Nanobody mutations against a PaaI family thioesterase

The target, a PaaI family thioesterase from Burkholderiales: MSTTHAFADHIGLRIVESRPGHSICTVTIAAHHLNPHGVVHGAVLFALADTGMGAAVYPQLRPDQSCTTISAQIGYLAAARAGELRCETSVVRLGRTVAHLESRVMCDGQPVATASGQYAITARPPP

The starting nanobody (both chains are numbered sequentially, without an antibody scheme): DVQLQASGGGSVQAGGSLRLSCVASQNAKSVIWWGWYRQVPGSQRERVALIGPGYTELAGSVEGRFTISRDNAKNSIYLQMNNLKPEDSAVYYCRALFSSDYWGQGTQVTVSS

Backbone model:
């Protein structure tokens, strides 16, 4: 069973898997995701990557750690028009002060976007 | 703002069972993942169990004895602890992550040999 946020519910984004270092998020393309030319809006693709990065990194942190996004970049590779968007995210490296993440968004097996992100690792002792 | 209340701790003889509960004050459906952690005095908290979308993990030291489960309708998670051992004695804390992470105040588990 997947868990979703209210924003994710509005755009139909589902977190299918969230585990230490890896996540899978999906969106089934619907009319409200499309621009006037019938192509999925880049913001939907970025939302998949952004949500996926959080879902992959947070379960991997120790209880005395938190993280904050330094940056995230997305490259749009191809138009998506219908079908299912699937974003797989991996923590490439969880270092002492910085984590590096990568996401790939596929539409029915074809790559439509890639993203990378860097997160600052900070100390946050439990209360 | 979310508050977590952990309960179900107590004293039990080795080999016994306890069931911990953790209830969120609101909107647990937005939680990405939950965890149970434990801490003995002088040590850091260690993760005992994790449950999230498509994933459940138990620490090796409790695998086969503990089970984590989730009930979103009740804003709750549970830790069923069977065949308890003296080394399982600790304060147990639940944790929930969504936009921020939140911790419960803990519940003491004491296992006598």
């Amino acid at each position: 069973m997947s868990t979703t946020h209210a924003f994710a519910d509005h755009i139909g984004l589902r977190i299918v898997e969230s585990r230490p270092g890896h996540s899978i998020c999906t969106v089934t393309i619907a009319a409200h995701h499309l621009n006037p030319h019938g192509v999925v809006h880049g913001a939907v693709l970025f939302a998949l990557a952004d949500t996926g990065m959080g879902a992959a990194v947070y379960p991997q942190l120790r209880p005395d750690q938190s993280c904050t996004t330094i940056s995230a970049q997305i490259g749009y590779l191809a138009a998506a028009r219908a079908g299912e968007l699937r974003c797989e995210t991996s923590v490439v490296r969880l270092g002492r002060t910085v984590a590096h993440l990568e996401s790939r968004v596929m539409c029915d097996g074809q790559p439509v976007a890639t993203a990378s992100g860097q997160y600052a690792i900070t100390a946050r002792p439990p209360p | 703002d979310v508050q977590l209340q952990a309960s179900g701790g107590g004293s039990v003889q080795a080999g016994g069972s306890l069931r911990l509960s953790c209830v969120a004050s609101q909107n647990a459906k937005s939680v990405i993942w939950w965890g149970w952690y434990r801490q003995v005095p002088g040590s850091q908290r260690e993760r005992v169990a994790l449950i999230g979308p498509g994933y459940t993990e138990l620490a090796g030291s409790v695998e086969g004895r503990f089970t984590i489960s989730r009930d979103n309708a009740k804003n709750s998670i549970y830790l069923q602890m069977n065949n308890l051992k003296p080394e399982d004695s600790a304060v147990y804390y639940c944790r929930a992550l969504f936009s921020s992470d939140y911790w419960g105040q803990g519940t003491q588990v004491t296992v006598s040999s």

All structures and binding effects here are computed, not measured.

Candidate 1. The binder gets glycine in place of Lys29 and Tyr55, isoleucine in place of Leu97 and asparagine in place of Asp101. Predicted binding vs. the template (the best design so far, here the starting one): far weaker. No reliable pose emerges. Tyr55 in CDR2 normally rests against the target's Arg19 and Pro20, and glycine has no side chain to offer there, though any of the four mutations could contribute.

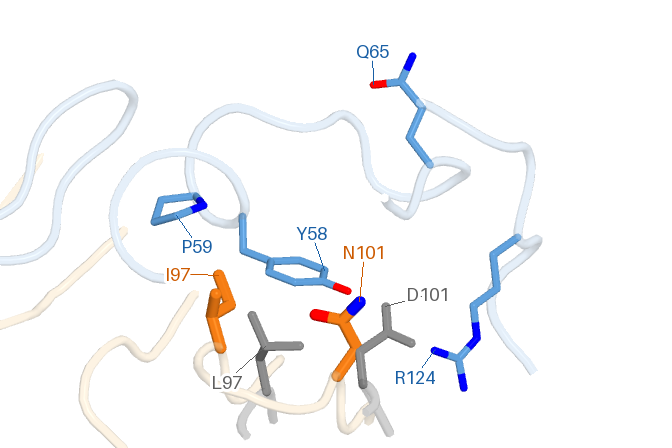
Isoleucine for Leu97 and asparagine for Asp101 near target Tyr58, Pro59 and Arg124, with old side chains gray, new ones orange and target residues blue. Here and below, any dashes link polar atoms that lie close in one sampled model; only those that persist from model to model count as bonds in the text.

Candidate 2. With asparagine in place of Pro53, phenylalanine in place of Tyr55 and threonine in place of Leu97, the binder is predicted to perform far worse than the template. The pose moves. Pro53 lies against the target's Ile15, Glu17 and Ser18, making a backbone hydrogen bond to Ser18, whereas asparagine only grazes this strand. Phe55 keeps its packing, but the small, polar Thr97 hardly reaches the target's Tyr58. New contacts elsewhere apparently fail to compensate.

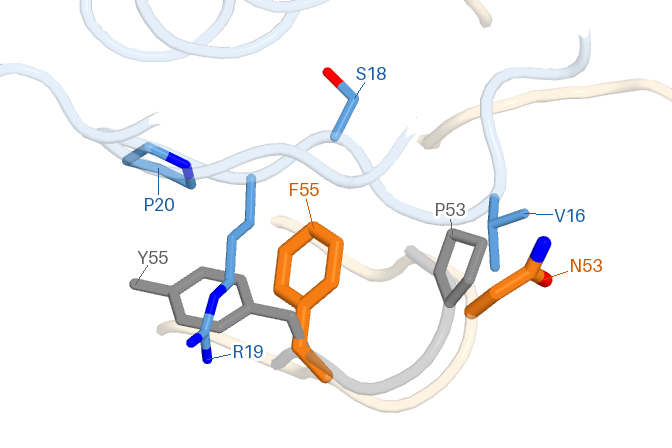
Asparagine for Pro53 and phenylalanine for Tyr55 near target Val16, Ser18, Arg19 and Pro20, with the old binder laid onto the new pose.

Candidate 3. The binder with threonine in place of Ile32 and isoleucine in place of both Pro53 and Gly54 is expected to underperform the template badly. It has no dependable pose. In the template, Ile32 and Pro53 both pack against the target's Ile15, so two nonpolar contacts with one residue are altered at once.

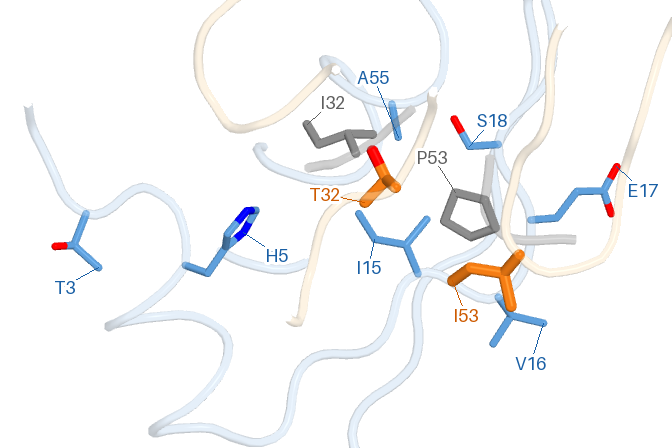
Isoleucine for Pro53 and threonine for Ile32 near target Ile15, Val16, Glu17 and Ser18.

Candidate 4. Put histidine in place of Ser30, serine in place of Val31, methionine in place of Trp33 and isoleucine in place of Pro53, and predicted binding goes down. Positions 30 and 31 contribute little before or after, and Ile53 preserves the backbone bond to the target's Ser18. Met33 picks up that serine but gives up the target's Tyr58, suggesting that an aromatic ring suits this spot better.

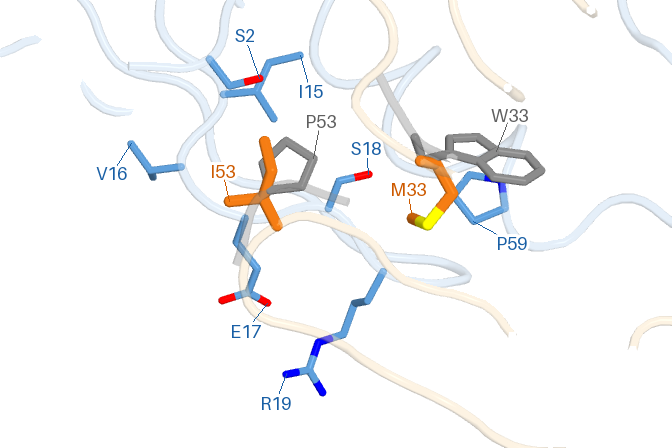
Isoleucine for Pro53 and methionine for Trp33 near target Ile15, Ser18 and Pro59.

Candidate 5. Valine in place of Ile32, phenylalanine in place of Gly54, tyrosine in place of Arg95 and tryptophan in place of Leu97, vs. the template: predicted to be much weaker. Three positions gain large rings, including Gly54, which sits beside the target's Val16 and Glu17. Crowding is plausible, but there is no trustworthy pose to confirm it.

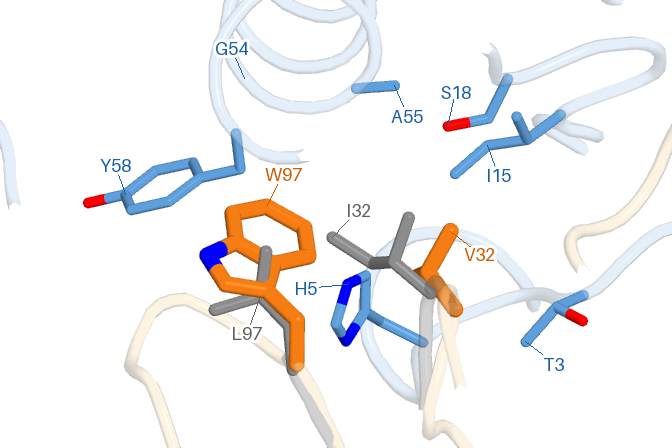
Valine for Ile32 and tryptophan for Leu97, laid onto the earlier design's pose, near target Ile15, Ala55 and Tyr58.

Candidate 6. Against the target, the form with arginine in place of Pro53, glutamine in place of Tyr55 and valine in place of Phe98 performs far worse than the template in the prediction. Its placement is uncertain. Two rings that lie along the target's Ile15 to Pro20 stretch become flexible polar chains, which probably cost more to order and bury.

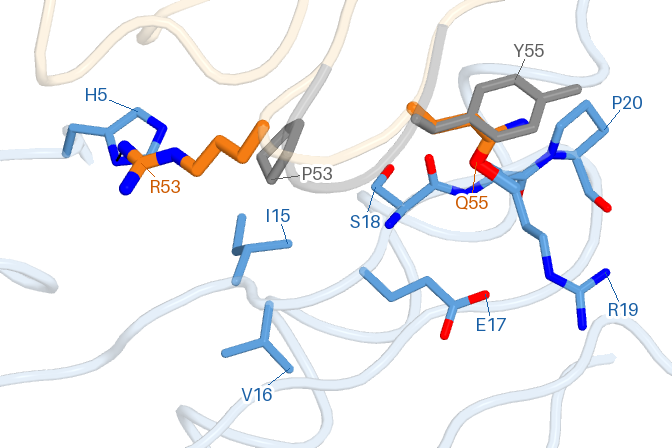
Arginine for Pro53 and glutamine for Tyr55 along target Ile15 to Pro20.

Candidate 7. A binder with valine in place of Ser30 and Ile32, glutamate in place of Tyr55 and glycine in place of Ser99 should, by computation, fall well short of the template. No convincing pose results. Glutamate might look like a partner for the target's Arg19, but it removes the ring that covers Arg19 and Pro20. The other mutations could share the blame.

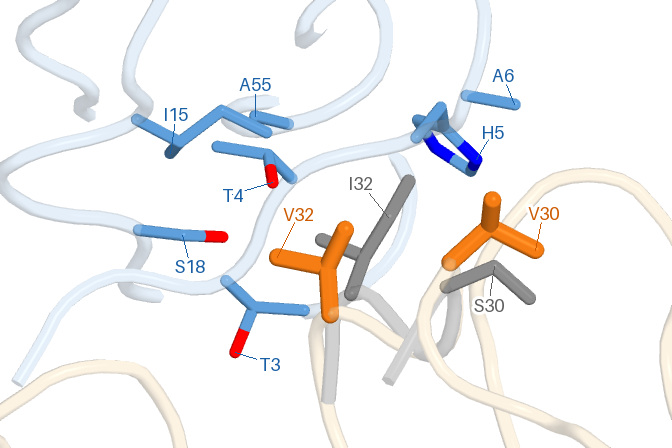
Valine for Ile32 and Ser30, laid onto the earlier design's pose, near target Thr3, Thr4 and Ile15.

Candidate 8. If the binder takes isoleucine in place of Ala28, asparagine in place of Val31, leucine in place of Ile32 and phenylalanine in place of Leu97, binding is predicted to go up. Positions 28 and 31 make no consistent contact, Leu32 stays on the target's Ile15, and Phe97 touches the target's Tyr58 more lightly than leucine does. Trp33 gains the target's Ser18 and Arg95 its Pro63, but Arg95 also nears the like-charged Arg124, and the framework loses contacts with the target's tail. The contacts don't clearly explain the gain. All four mutations enter the template.

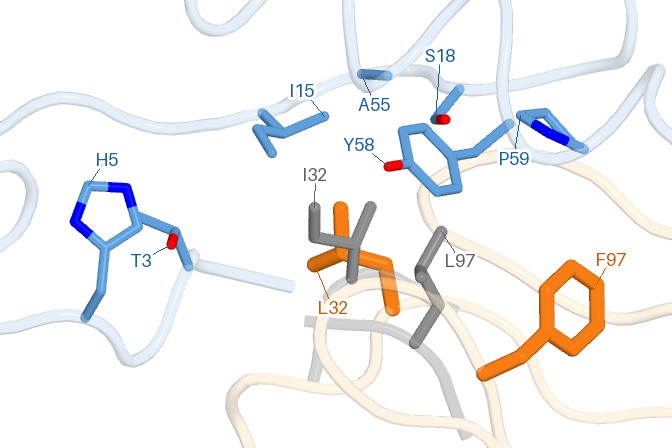
Leucine for Ile32 and phenylalanine for Leu97 near target Ile15, Tyr58 and Pro59.

Candidate 9. Leucine in place of Lys29, serine in place of Leu32 and phenylalanine in place of Pro53, vs. the template: weaker, as modelled. Phe53 holds the backbone bond to the target's Ser18, but the small, polar Ser32 loses the target's Ile15. In the altered pose, Phe98 takes up Ile15 and leaves the target's Gly54, which may be a poor exchange.

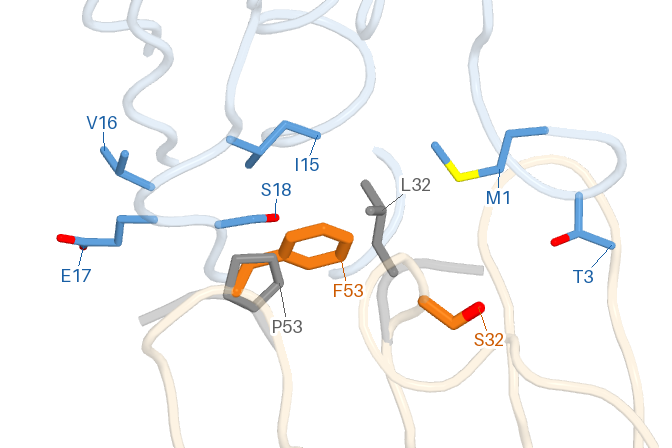
Phenylalanine for Pro53 and serine for Leu32 near target Ile15, Glu17 and Ser18.

Candidate 10. The form with arginine in place of Lys29, isoleucine in place of Leu50, alanine in place of Gly54 and leucine in place of Phe97 is computed to do much worse than the template. Ile50 loses the target's Pro20, while Arg29 and Ala54 add nothing. Leu97 packs against the target's Tyr58 again and the framework regains the tail, so restoring those contacts is evidently not enough.

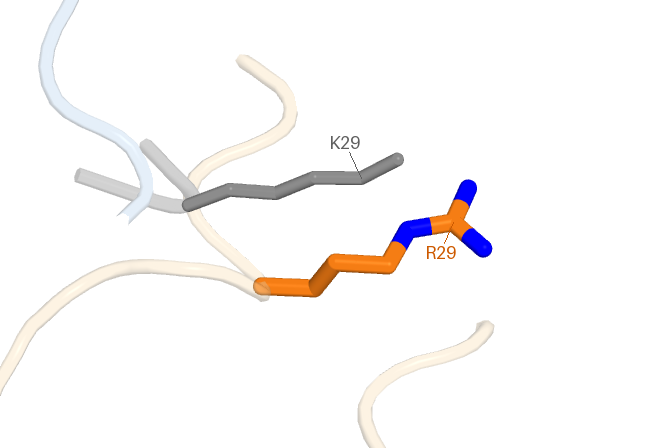
Arginine for Lys29, with the old binder laid onto the new pose and no target residue close enough to draw.

Candidate 11. The binder with leucine in place of Lys29, methionine in place of Leu32 and Glu57, and phenylalanine in place of Tyr55 is predicted to underperform the template. Phe55 still covers the target's Arg19 and Pro20, and Met57 adds packing on that proline. Met32, however, loses the target's Ile15, perhaps because its flexible chain settles less readily than leucine.

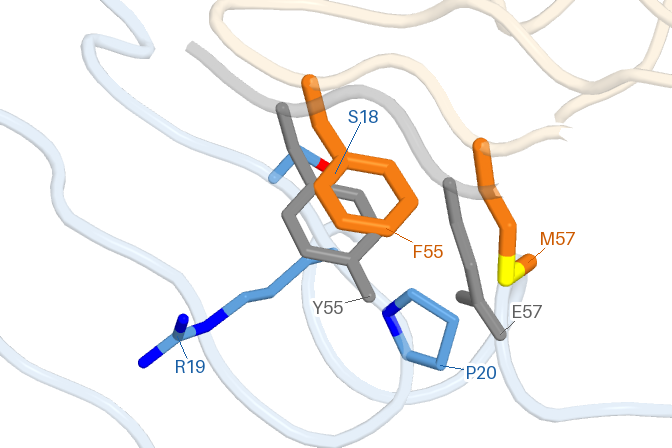
Phenylalanine for Tyr55 and methionine for Glu57 near target Ser18, Arg19 and Pro20.

Candidate 12. With methionine in place of Leu50, isoleucine in place of Pro53 and tyrosine in place of Gly54, expected binding drops sharply. Met50 keeps the target's Pro20, but Ile53 loses both its packing and the backbone bond to the target's Ser18. Isoleucine retains that bond in candidate 4, next to Gly54, which casts suspicion on the tyrosine. This turn may need glycine's backbone freedom.

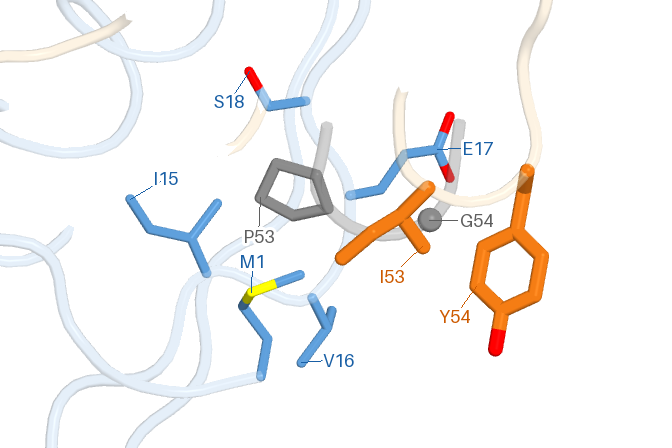
Isoleucine for Pro53 and tyrosine for Gly54 along target Ile15 to Ser18.

Candidate 13. Aspartate in place of Gly54, tyrosine in place of Arg95 and leucine in place of Phe98, vs. the template: far weaker in the prediction. No pose is credible. The template's Phe98 lies on the target's helix at Gly54 and Tyr58, where a flat ring probably fits better than leucine. The new aspartate could also be repelled by the target's Glu17.

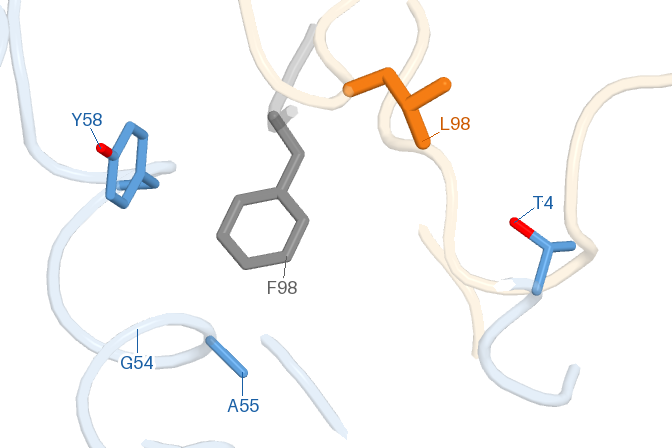
Leucine for Phe98, laid onto the earlier design's pose, near target Gly54, Ala55 and Tyr58.

Candidate 14. Against the target, the form with phenylalanine in place of Trp33, methionine in place of Trp34 and alanine in place of Gly52 is predicted to perform better than the template. Phe33 keeps the target's Ser18 and Pro59 and adds its Ala55 and Tyr58, so the smaller ring seems to seat more snugly between strand and helix. Ala52 brushes the target's Ser18, Met34 makes no lasting contact, and Pro53 lets go of the target's Glu17. All three mutations carry forward, with no way to divide the credit here.

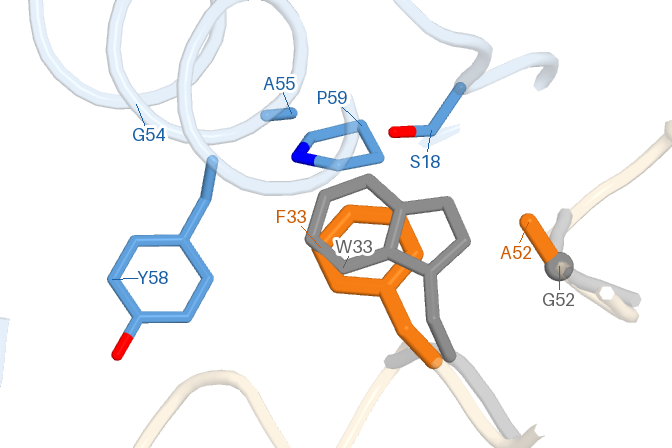
Phenylalanine for Trp33 and alanine for Gly52 near target Ser18, Ala55, Tyr58 and Pro59.

Candidate 15. The binder with phenylalanine in place of Gly54, isoleucine in place of Phe98 and asparagine in place of Asp101 trails the template by a wide computed margin. It finds no reliable pose. In the template, Asp101 forms a salt bridge with the target's Arg124, which neutral asparagine cannot make. The ring on the target's helix and the CDR2 glycine also go, leaving three plausible causes.

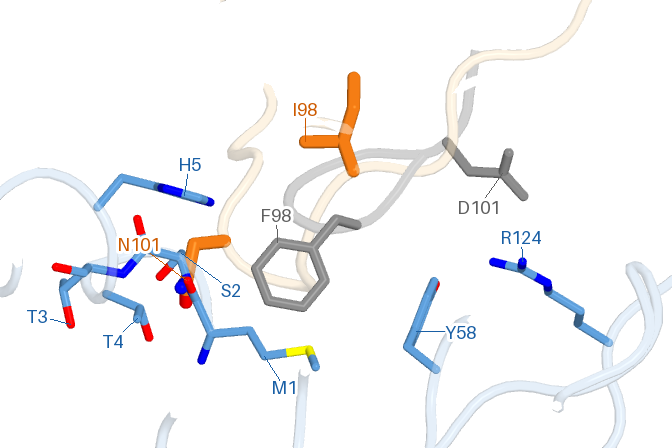
Asparagine for Asp101 and isoleucine for Phe98, laid onto the earlier design's pose, near target Tyr58 and Arg124.

Candidate 16. If serine goes in place of Lys29, isoleucine in place of Thr56 and aspartate in place of Glu57, predicted binding rises. Lys29 has no regular partner, but Ser29 makes backbone hydrogen bonds to the target's Ser2 and Thr4, packs against its His5 and hydrogen-bonds to its Asp9. The pose adjusts, and Gln26, Asn27 and Asn31 also bond to this N-terminal segment. That network seems to outweigh lost packing on the target's Ile15, Ser18 and Pro20. Ile56 and Asp57 make no steady contact, so serine is the likeliest contributor, though it is not tested alone. All three join the template.

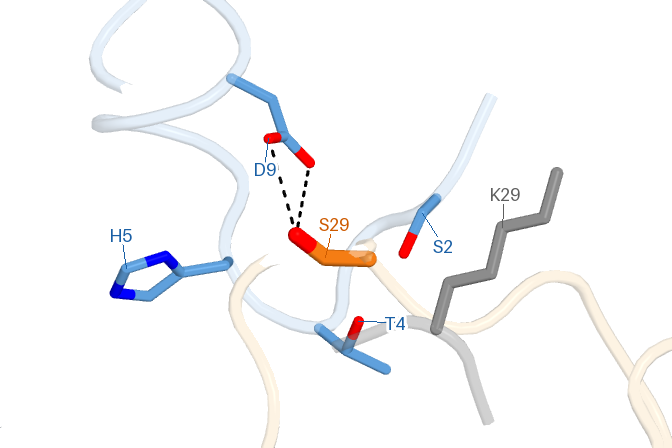
Serine for Lys29 with target Ser2, Thr4, His5 and Asp9.

Candidate 17. Threonine in place of Ile28, glutamate in place of Asp101 and methionine in place of Tyr102, vs. the template: predicted to be far weaker. Glu101 keeps the charge yet loses the salt bridge to the target's Arg124, suggesting that length matters too. Met102 loses the target's Thr4, and hydrogen bonds from Asn31 to the target's His5 and from the Phe98 backbone to its Tyr58 disappear.

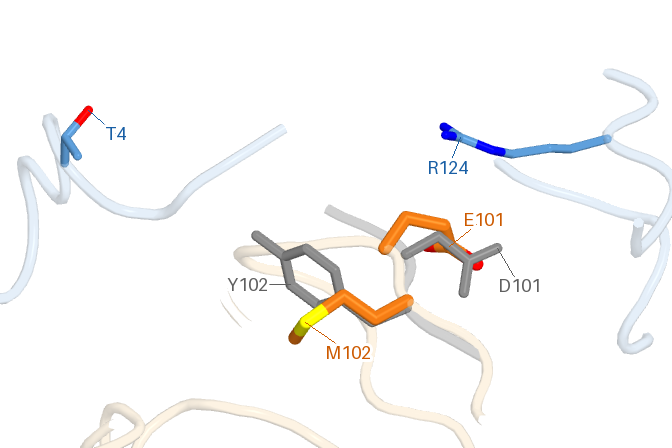
Glutamate for Asp101 and methionine for Tyr102 near target Thr4 and Arg124.

Candidate 18. With valine in place of Leu32, glutamate in place of Asp57 and tyrosine in place of Leu58, the binder is modelled as roughly on a par with the template. Val32 keeps the target's Thr4 but not its His5, and positions 57 and 58 barely engage. The Phe98 backbone bond and Tyr102 packing are lost here too, so they probably don't account for candidate 17's drop by themselves. The template stays unchanged.

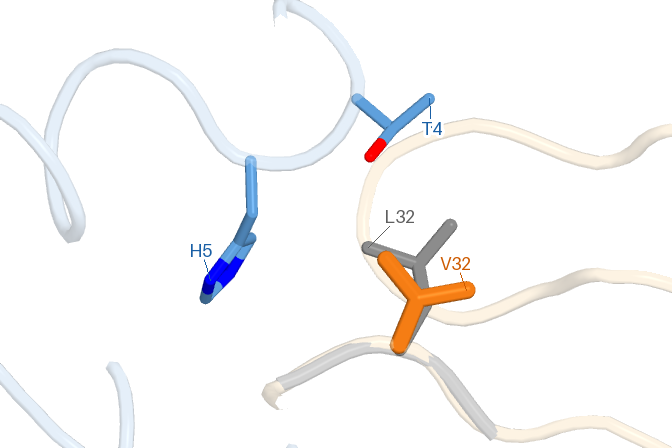
Valine for Leu32 near target Thr4 and His5.

Candidate 19. The binder with glycine in place of Ala52, glutamate in place of Asp57 and tyrosine in place of Leu58 is expected to underperform the template heavily. The last two mutations are tolerated in candidate 18, which points to position 52, although those binders also differ at 32. Gly52 no longer touches the target's Ser18, Phe33 loses the target's Tyr58, and Arg45 loses its hydrogen bond to the tail, while Pro53 gains some packing. Alanine's methyl may help by steadying CDR2.

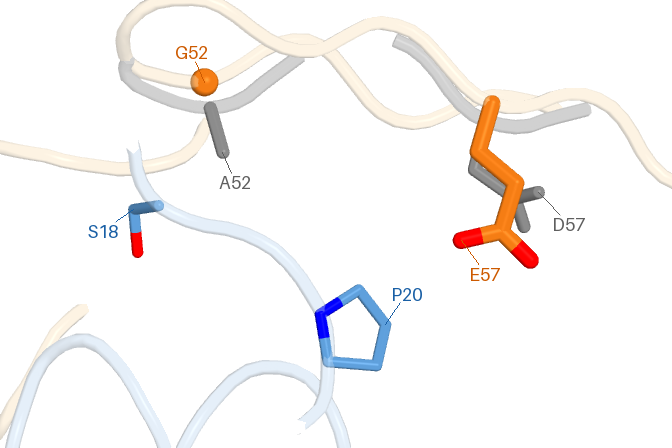
Glycine for Ala52 and glutamate for Asp57 near target Ser18 and Pro20.

The best design overall is candidate 16, which includes the mutations of candidates 8 and 14. It has a confidently modelled interface and is predicted to bind far better than the starting nanobody.

Its sequence: DVQLQASGGGSVQAGGSLRLSCVASQNISSNLFMGWYRQVPGSQRERVALIAPGYIDLAGSVEGRFTISRDNAKNSIYLQMNNLKPEDSAVYYCRAFFSSDYWGQGTQVTVSS

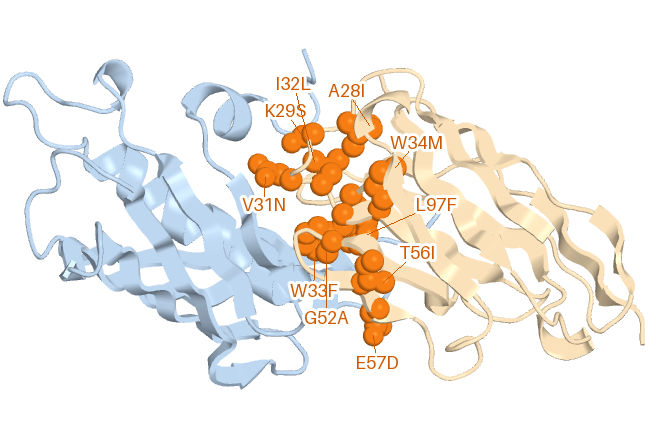
The whole final complex, with the target pale blue, the binder pale orange and side chains that differ from the start as orange spheres.

So what does this target want? At its N-terminal segment, the predictions favor small polar partners in CDR1, notably Ser29 and Asn31, with leucine or perhaps valine at 32. Along the target's Ile15 to Pro20 stretch, they favor Ala52, Pro53, Gly54 and Tyr55, which together supply a backbone bond to Ser18 and a ring over Arg19 and Pro20. The target's helix around Tyr58 suits phenylalanines at binder positions 33, 97 and 98, and its Arg124 suits the short acid Asp101. The framework's Tyr37, Arg45 and Trp103, never varied, cover the target's Pro63 and C-terminal prolines.

The predictions argue against replacing the binder's Pro53, Gly54 or Tyr55, putting an aliphatic side chain at 98, and neutralizing or lengthening Asp101. Every candidate that does so is computed to bind less well, but each carries several mutations, so these are patterns rather than isolated effects.